# Sequence changes in a minibinder against a CheY-like receiver domain

## The starting design and its predicted pose

The target was a CheY chemotaxis protein, or a CheY-like receiver domain, from Anoxynatronum. The binder was a minibinder of 77 residues.

Target sequence: MPTTVMVVNDSAFEKMVMGNTLEEMGYHAVLTDEFQVEKVIVQEKPAVVLVNLVMENTTGEQLILRLRQLWPQGAYVLTSCSRDKLEALKDHEALSGIMATPVTRDRLRRVMDEVIKAI

Starting design: SKITVESVKETLEEQKTNFRNRIKDAGPETKKKLKASYVQEVDVALWIVYEPLDDTEESRELVKELKEFRKEIEDVQ

Every structure described here was predicted, and every binding outcome was derived by computation from those predicted interfaces; nothing was measured.

In the starting model, the binder lay against the target helix that runs from Ala12 to Glu24, with further contacts to nearby loops. Target Phe13 was the hub. Val8 and Thr11 of binder helix 1 packed against it, as did Val44, Ala45 and Ile48 of binder helix 2. Binder Glu41 hydrogen-bonded to target Ser11 and to the backbone of target Ala12 and Phe13, and also packed on Ser11 and Phe13. Binder Trp47 rested on target Val17 and Pro102. At the edges, the backbone of binder Ser1 hydrogen-bonded to target Asn20 and Glu23, binder Ile3 packed on target Met16, Val17 and Asn20, and binder Arg22 formed a salt bridge with target Glu56.

## The hydrophobic surface around target Phe13, Val17 and Pro102

The first candidate carried p.Trp47Phe in binder helix 2. The tryptophan had packed on target Val17 and Pro102. On this prediction, the change made binding essentially no different, and the starting design remained the current lead. The phenylalanine kept the contact with Pro102 but gave up the one with Val17. A smaller aromatic ring probably sufficed to cover the proline.

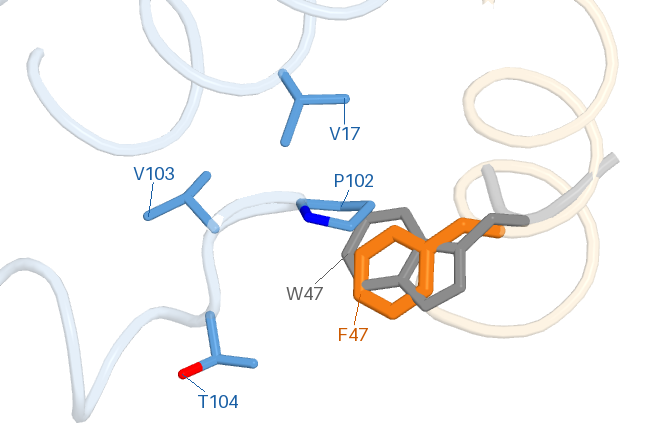
Close-up of p.Trp47Phe, with the old side chain in gray, the new one in orange and target residues Val17, Pro102, Val103 and Thr104 in blue. The close-ups each come from a single predicted structure, whose polar contacts are dashed; the description keeps to bonds found in a majority of the models.

The next candidate carried p.Gln15Phe in binder helix 1, where the glutamine had made only slight contact with target Ala12 and Phe13. Set against the current lead, this variant was predicted to be a much weaker binder of the target, and it was not carried forward. The new phenylalanine packed on both Ala12 and Phe13, but other contacts disappeared: the Ser1 backbone hydrogen bond to Asn20, the Glu41 hydrogen bond to the Phe13 backbone, and the packing of Ile48 on Phe13. The bulkier ring may have disturbed this neighborhood more than its own packing repaid.

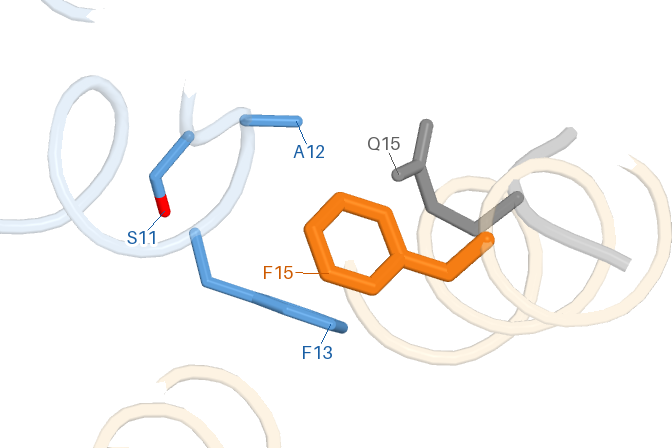
Close-up of p.Gln15Phe, with target residues Ser11, Ala12 and Phe13.

Binder helix 2 was changed again in p.Ile48Val. The isoleucine had packed on target Phe13 and Val17. Within the binder, this change was not predicted to alter affinity for the target to any real degree, so the current lead stood. The valine still packed on Val17 but no longer on Phe13. It was slightly smaller yet equally nonpolar, which may be why the loss cost so little.

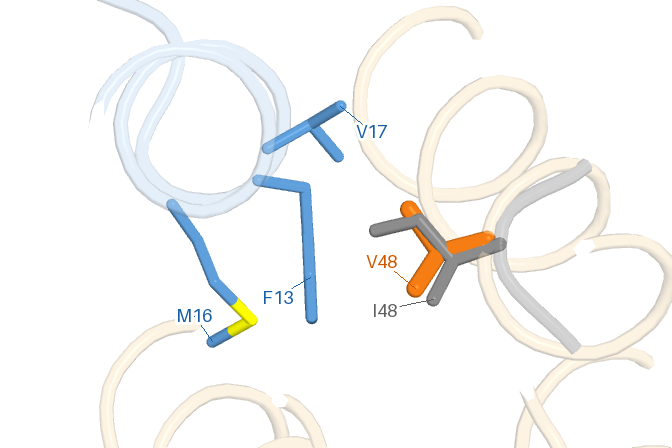
Close-up of p.Ile48Val, with target residues Phe13, Met16 and Val17.

## From target Glu14 to the binder's outer positions

The p.Gln40His candidate altered the start of binder helix 2, where the glutamine had only brushed target Cys81. This variant was predicted to bind the target more tightly than the current lead, and it became the new lead. In its model the histidine made light contact with target Ser11 and Glu14. Those contacts were too slight to explain the gain by themselves, although a polar ring that can carry positive charge is a reasonable neighbor for a glutamate.

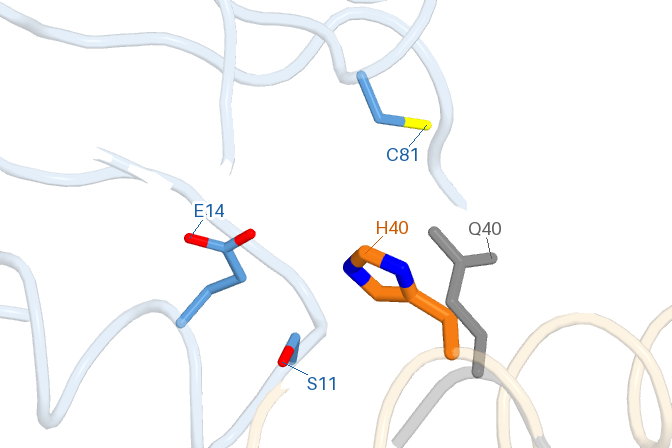
Close-up of p.Gln40His, with target residues Ser11, Glu14 and Cys81.

Further along the same helix, p.Glu51Met replaced a glutamate that had no steady contact with the target. On this prediction, binding was essentially no different, and the p.Gln40His design was retained. The methionine made no steady contact either, so swapping charge for a nonpolar chain here had little at the interface to act on.

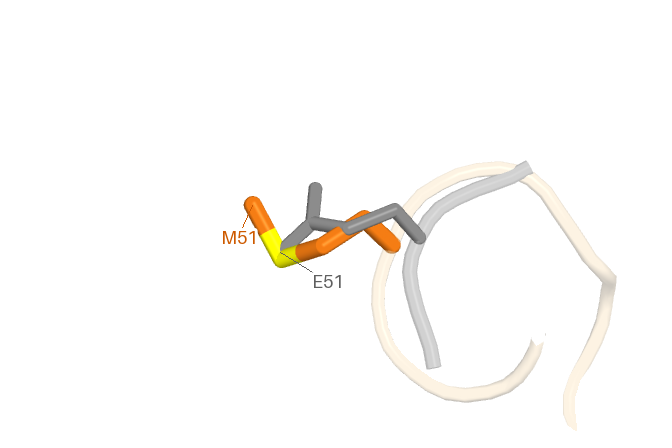
Close-up of p.Glu51Met, where no target residue is close enough to be drawn.

The p.Asp25Val candidate changed a residue of binder helix 1 that likewise had no steady contact with the target. Set against the current lead, it was predicted to be an equivalent binder, and the lead did not change. The valine also stayed clear of the target, consistent with a position outside the interface.

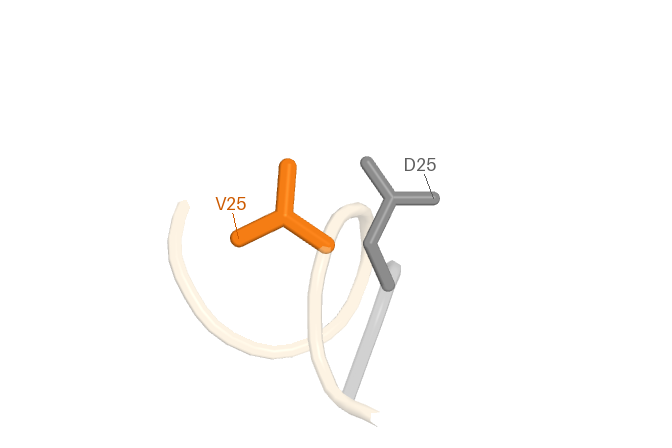
Close-up of p.Asp25Val, where no target residue is close enough to be drawn.

## Binder Glu41 and the target segment Ser11 to Phe13

The p.Glu41Val candidate replaced the glutamate that hydrogen-bonded to target Ser11 and to the backbone of target Ala12 and Phe13, while also packing on Ser11 and Phe13. Within the binder, this change was predicted to decrease affinity for the target sharply, and it was dropped. The model did not settle on a reliable placement, so no new contacts could be read. Valine cannot form side-chain hydrogen bonds, which probably left those polar partners unsatisfied.

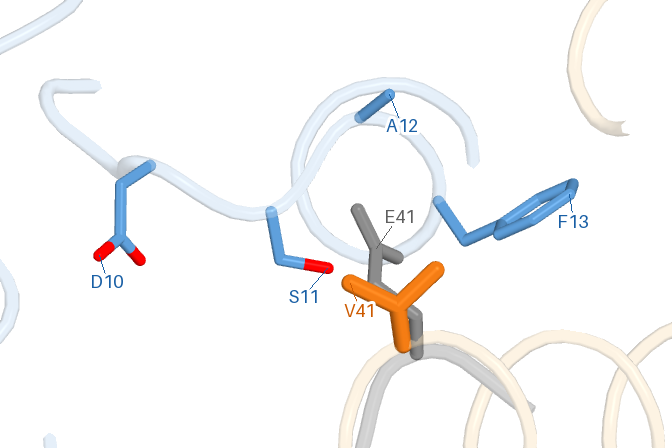
Close-up of p.Glu41Val, with target residues Asp10, Ser11, Ala12 and Phe13.

Three changes came together in the following candidate: p.Lys2His, p.Val8Ile and p.Glu41Trp. Lys2, in the N-terminal loop, had grazed target Asn20; Val8, in helix 1, had packed on target Phe13; and Glu41 had held its hydrogen bonds as before. The combined variant was predicted to bind the target far less tightly than the current lead, which was kept. Again the binding pose was unreliable, and the contacts of the new residues remained unknown. Tryptophan could not reproduce the carboxylate's interactions, but the three effects cannot be separated.

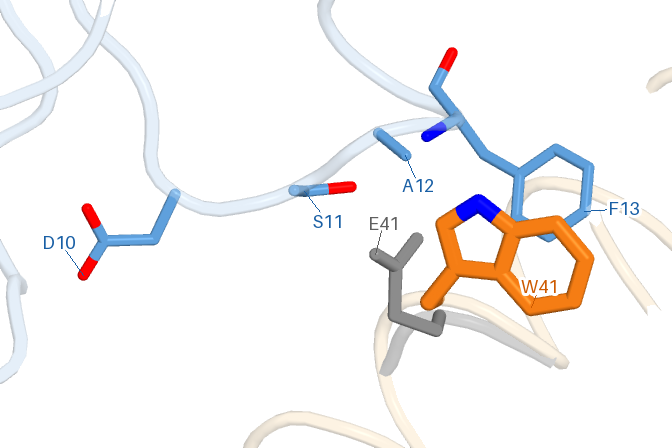
Close-up of p.Glu41Trp laid onto the earlier design's pose, with target residues Asp10, Ser11, Ala12 and Phe13.

The p.Glu41Arg candidate changed this position alone, again replacing the glutamate and its hydrogen bonds to Ser11, Ala12 and Phe13. On this prediction, the change made binding much weaker, and the lead was unaltered. Yet the contacts looked plentiful. The arginine hydrogen-bonded to the backbone of target Asp10, packed on Ser11 and Phe13, and formed a salt bridge with target Glu56. Elsewhere, Ile3 packed on Val17, Gln15 packed on Phe13, and Ser37 hydrogen-bonded to Glu56. The contact list alone does not account for the drop; the loss of the glutamate's original hydrogen bonds is the likeliest reason.

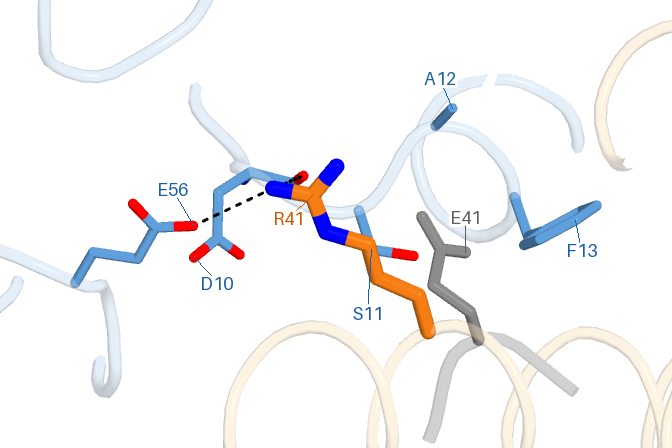
Close-up of p.Glu41Arg, with target residues Asp10, Ser11, Ala12, Phe13 and Glu56.

## The far end of binder helix 2, near target Asn20 and Glu24

In the p.Pro52Lys candidate, the change fell near the end of binder helix 2, at a proline with no steady contact with the target. Set against the current lead, this variant was predicted to be a stronger binder, and it became the new lead, now carrying p.Gln40His and p.Pro52Lys. The lysine hydrogen-bonded to target Asn20 and formed a salt bridge with target Glu24. Placing a positive charge beside an acidic residue probably contributed to the gain.

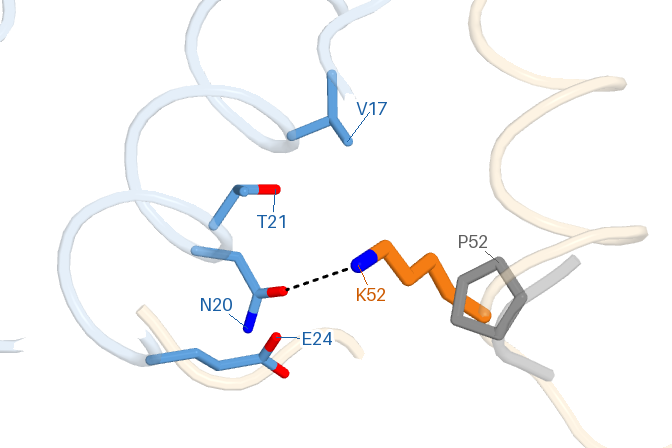
Close-up of p.Pro52Lys, with target residues Val17, Asn20, Thr21 and Glu24.

Just beyond, in the loop after the helix, p.Asp54Glu changed a residue without steady contact with the target. Within the binder, this change was not predicted to alter affinity appreciably, and the lead stayed in place. The glutamate made no steady contact either, and the negative charge was conserved.

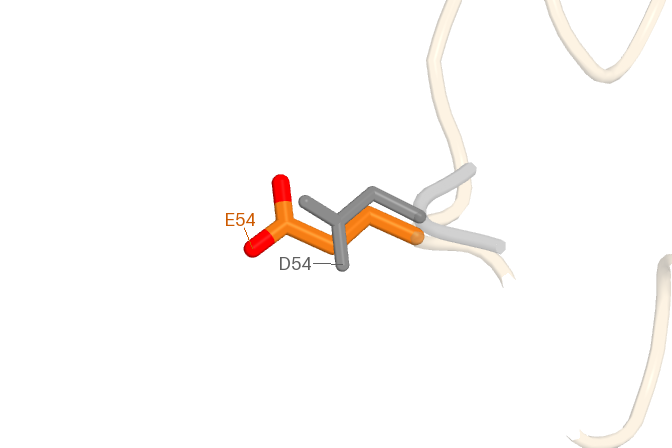
Close-up of p.Asp54Glu, where no target residue is close enough to be drawn.

## Helix 2 against target Phe13 and Glu14, and the neighboring face of helix 1

The next candidate combined p.His40Lys, p.Val44Asp and p.Ala45Leu, all in binder helix 2. In the current lead's model, His40 hydrogen-bonded to target Glu14, Val44 packed on target Phe13 and Glu14, and Ala45 packed on Phe13. The triple variant was predicted to bind the target far less tightly than the current lead and was discarded. Its placement could not be modeled reliably, so its contacts are unknown. An aspartate facing a nonpolar ring and a target glutamate is a plausible liability, but the fault could lie with any of the three changes or with their combination.

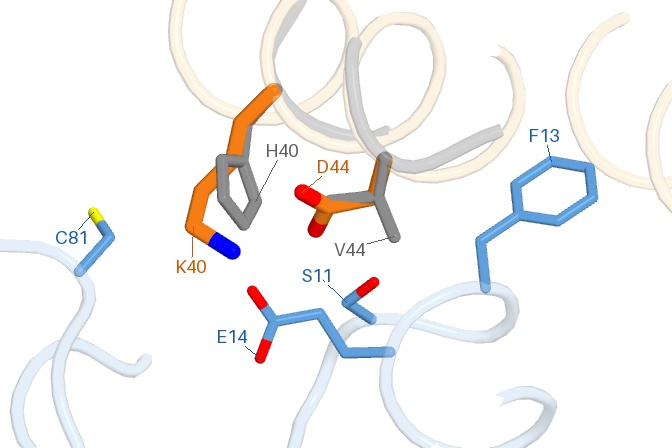
Close-up of p.Val44Asp and p.His40Lys laid onto the earlier design's pose, with target residues Ser11, Phe13, Glu14 and Cys81.

Another triple candidate carried p.Glu14Arg in binder helix 1, p.Glu29Ala in helix 2 and p.Arg70Lys in helix 3. None of the original residues had steady contact with the target. On this prediction, binding was essentially no different, and the lead was kept. The replacements also stayed away from the target, so even the charge reversal at binder position 14 had no evident partner there.

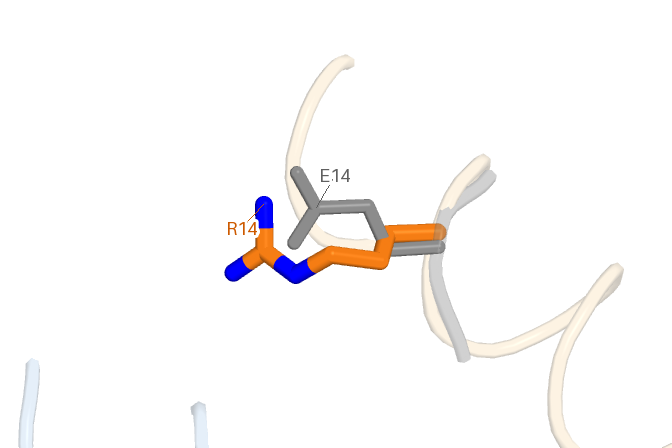
Close-up of p.Glu14Arg, where no target residue is close enough to be drawn.

The p.Gln15Asn candidate returned to the helix 1 position whose glutamine lightly touched target Ala12 and Phe13. Set against the current lead, it was predicted to be an equivalent binder, and nothing was carried forward. The asparagine kept the same light contacts. It was a small polar side chain like the one it replaced, which probably left the surroundings undisturbed.

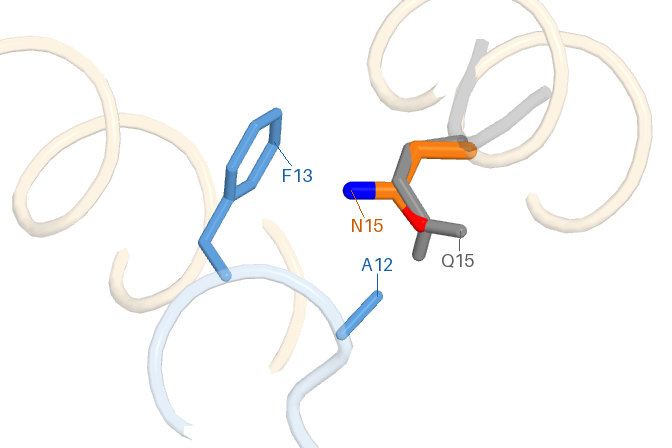
Close-up of p.Gln15Asn, with target residues Ala12 and Phe13.

## Combined changes across the three helices

One candidate joined p.Asp25Val in helix 1, p.Trp47Phe in helix 2 and p.Lys71Gln in helix 3. Asp25 and Lys71 had no steady contact with the target, while Trp47 packed on target Val17 and Pro102. Within the binder, these changes together were predicted to increase affinity for the target, and all three entered the new lead. Phe47 packed on Pro102 alone, and positions 25 and 71 remained without steady contact. Elsewhere, Ile48 now also packed on target Met16, and Lys52 gained a hydrogen bond to target Thr21. These additions may have helped, but their cause is unclear: p.Asp25Val and p.Trp47Phe had each been neutral alone in earlier leads, and p.Lys71Gln was never isolated.

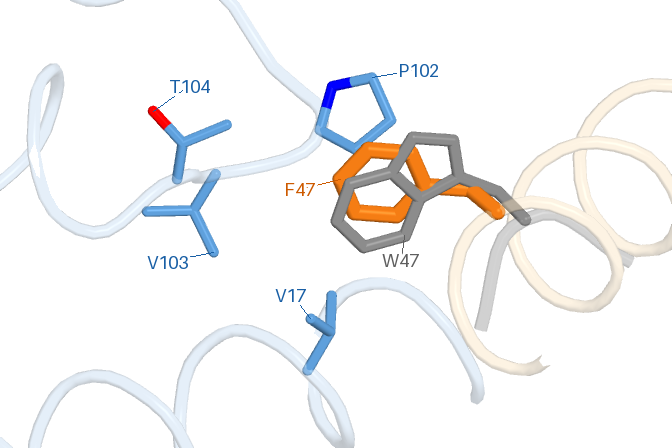
Close-up of p.Trp47Phe, with target residues Val17, Pro102, Val103 and Thr104.

The following candidate carried p.Lys2Pro in the N-terminal loop, p.Val44Thr in helix 2 and p.Glu61Ala in helix 3. Lys2 had grazed target Asn20, Val44 had packed on target Phe13 and Glu14, and Glu61 had no steady contact. The variant was predicted to bind the target about as tightly as the current lead, which was retained. Pro2 still grazed Asn20, Thr44 still packed on Phe13 and Glu14, and Ala61 touched nothing steadily. Threonine is close to valine in size and uncharged, which probably preserved the packing.

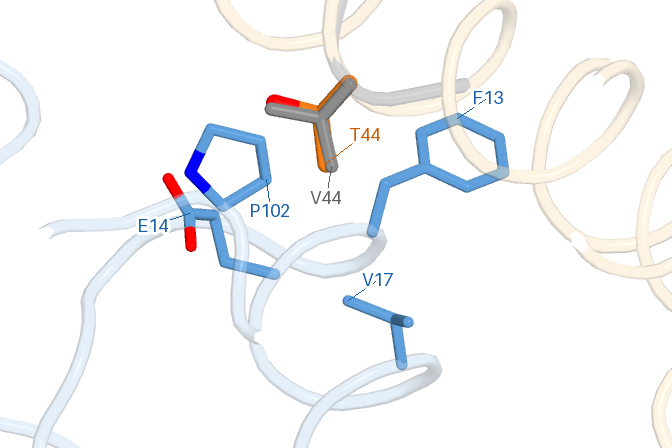
Close-up of p.Val44Thr, with target residues Phe13, Glu14, Val17 and Pro102.

A further candidate combined p.Glu6Gln and p.Glu14Arg in helix 1 with p.Glu57Pro in helix 3, all at positions without steady contact with the target. On this prediction, the changes made binding essentially no different, and the lead was not replaced. None of the new residues gained a steady contact, in keeping with their place outside the interface.

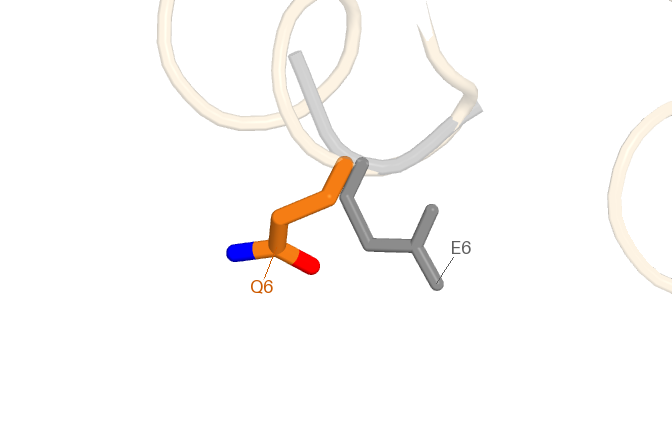
Close-up of p.Glu6Gln, where no target residue is close enough to be drawn.

## The final design

The best design overall was therefore the lead carrying p.Asp25Val, p.Gln40His, p.Trp47Phe, p.Pro52Lys and p.Lys71Gln. It was predicted to bind much more strongly than the starting design, and its modeled interface was confident.

Final design: SKITVESVKETLEEQKTNFRNRIKVAGPETKKKLKASYVHEVDVALFIVYEKLDDTEESRELVKELKEFRQEIEDVQ

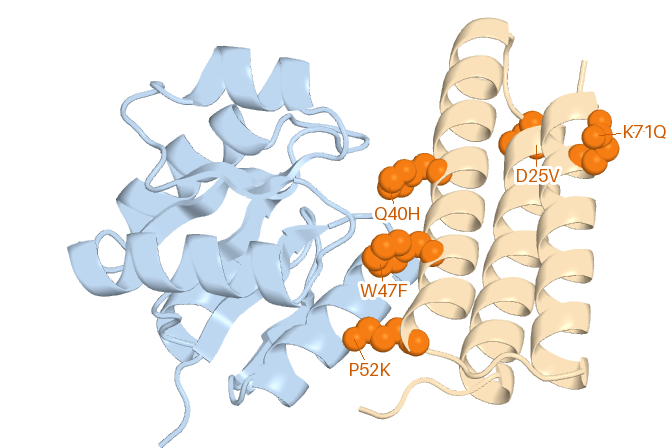
The whole final complex, with the target in pale blue, the binder in pale orange and the side chains that differ from the start as orange spheres.

## What this target wants from a binder

The predictions favored a compact, mostly nonpolar patch around target Phe13, framed by well-matched polar contacts. Glutamate at binder position 41 was the clearest requirement: valine and arginine were each much weaker alone, and tryptophan appeared only in a much weaker combination. Position 48 accepted isoleucine or valine, and position 47 accepted tryptophan or phenylalanine, so a nonpolar residue and an aromatic one, respectively, seem suitable there. Position 44 tolerated valine or threonine, whereas aspartate appeared only in a failed trio, leaving its own effect unproven.

Around the patch, the acidic target residues favored complementary partners. Lysine at position 52, near target Glu24, was predicted to help on its own, as was histidine at position 40, near target Glu14, though the contacts explained that second gain less well. Binder Ser1, Ile3, Thr11 and Arg22 also contributed contacts in the final model, but they were never varied, so their importance remains an inference.

The predictions advised against a large aromatic side chain at position 15, where small polar residues sufficed, and against giving up the hydrogen bonds of Glu41 for new contacts, however numerous. Positions without steady target contact, such as 14, 51 and 54, tolerated change but offered no predicted gain.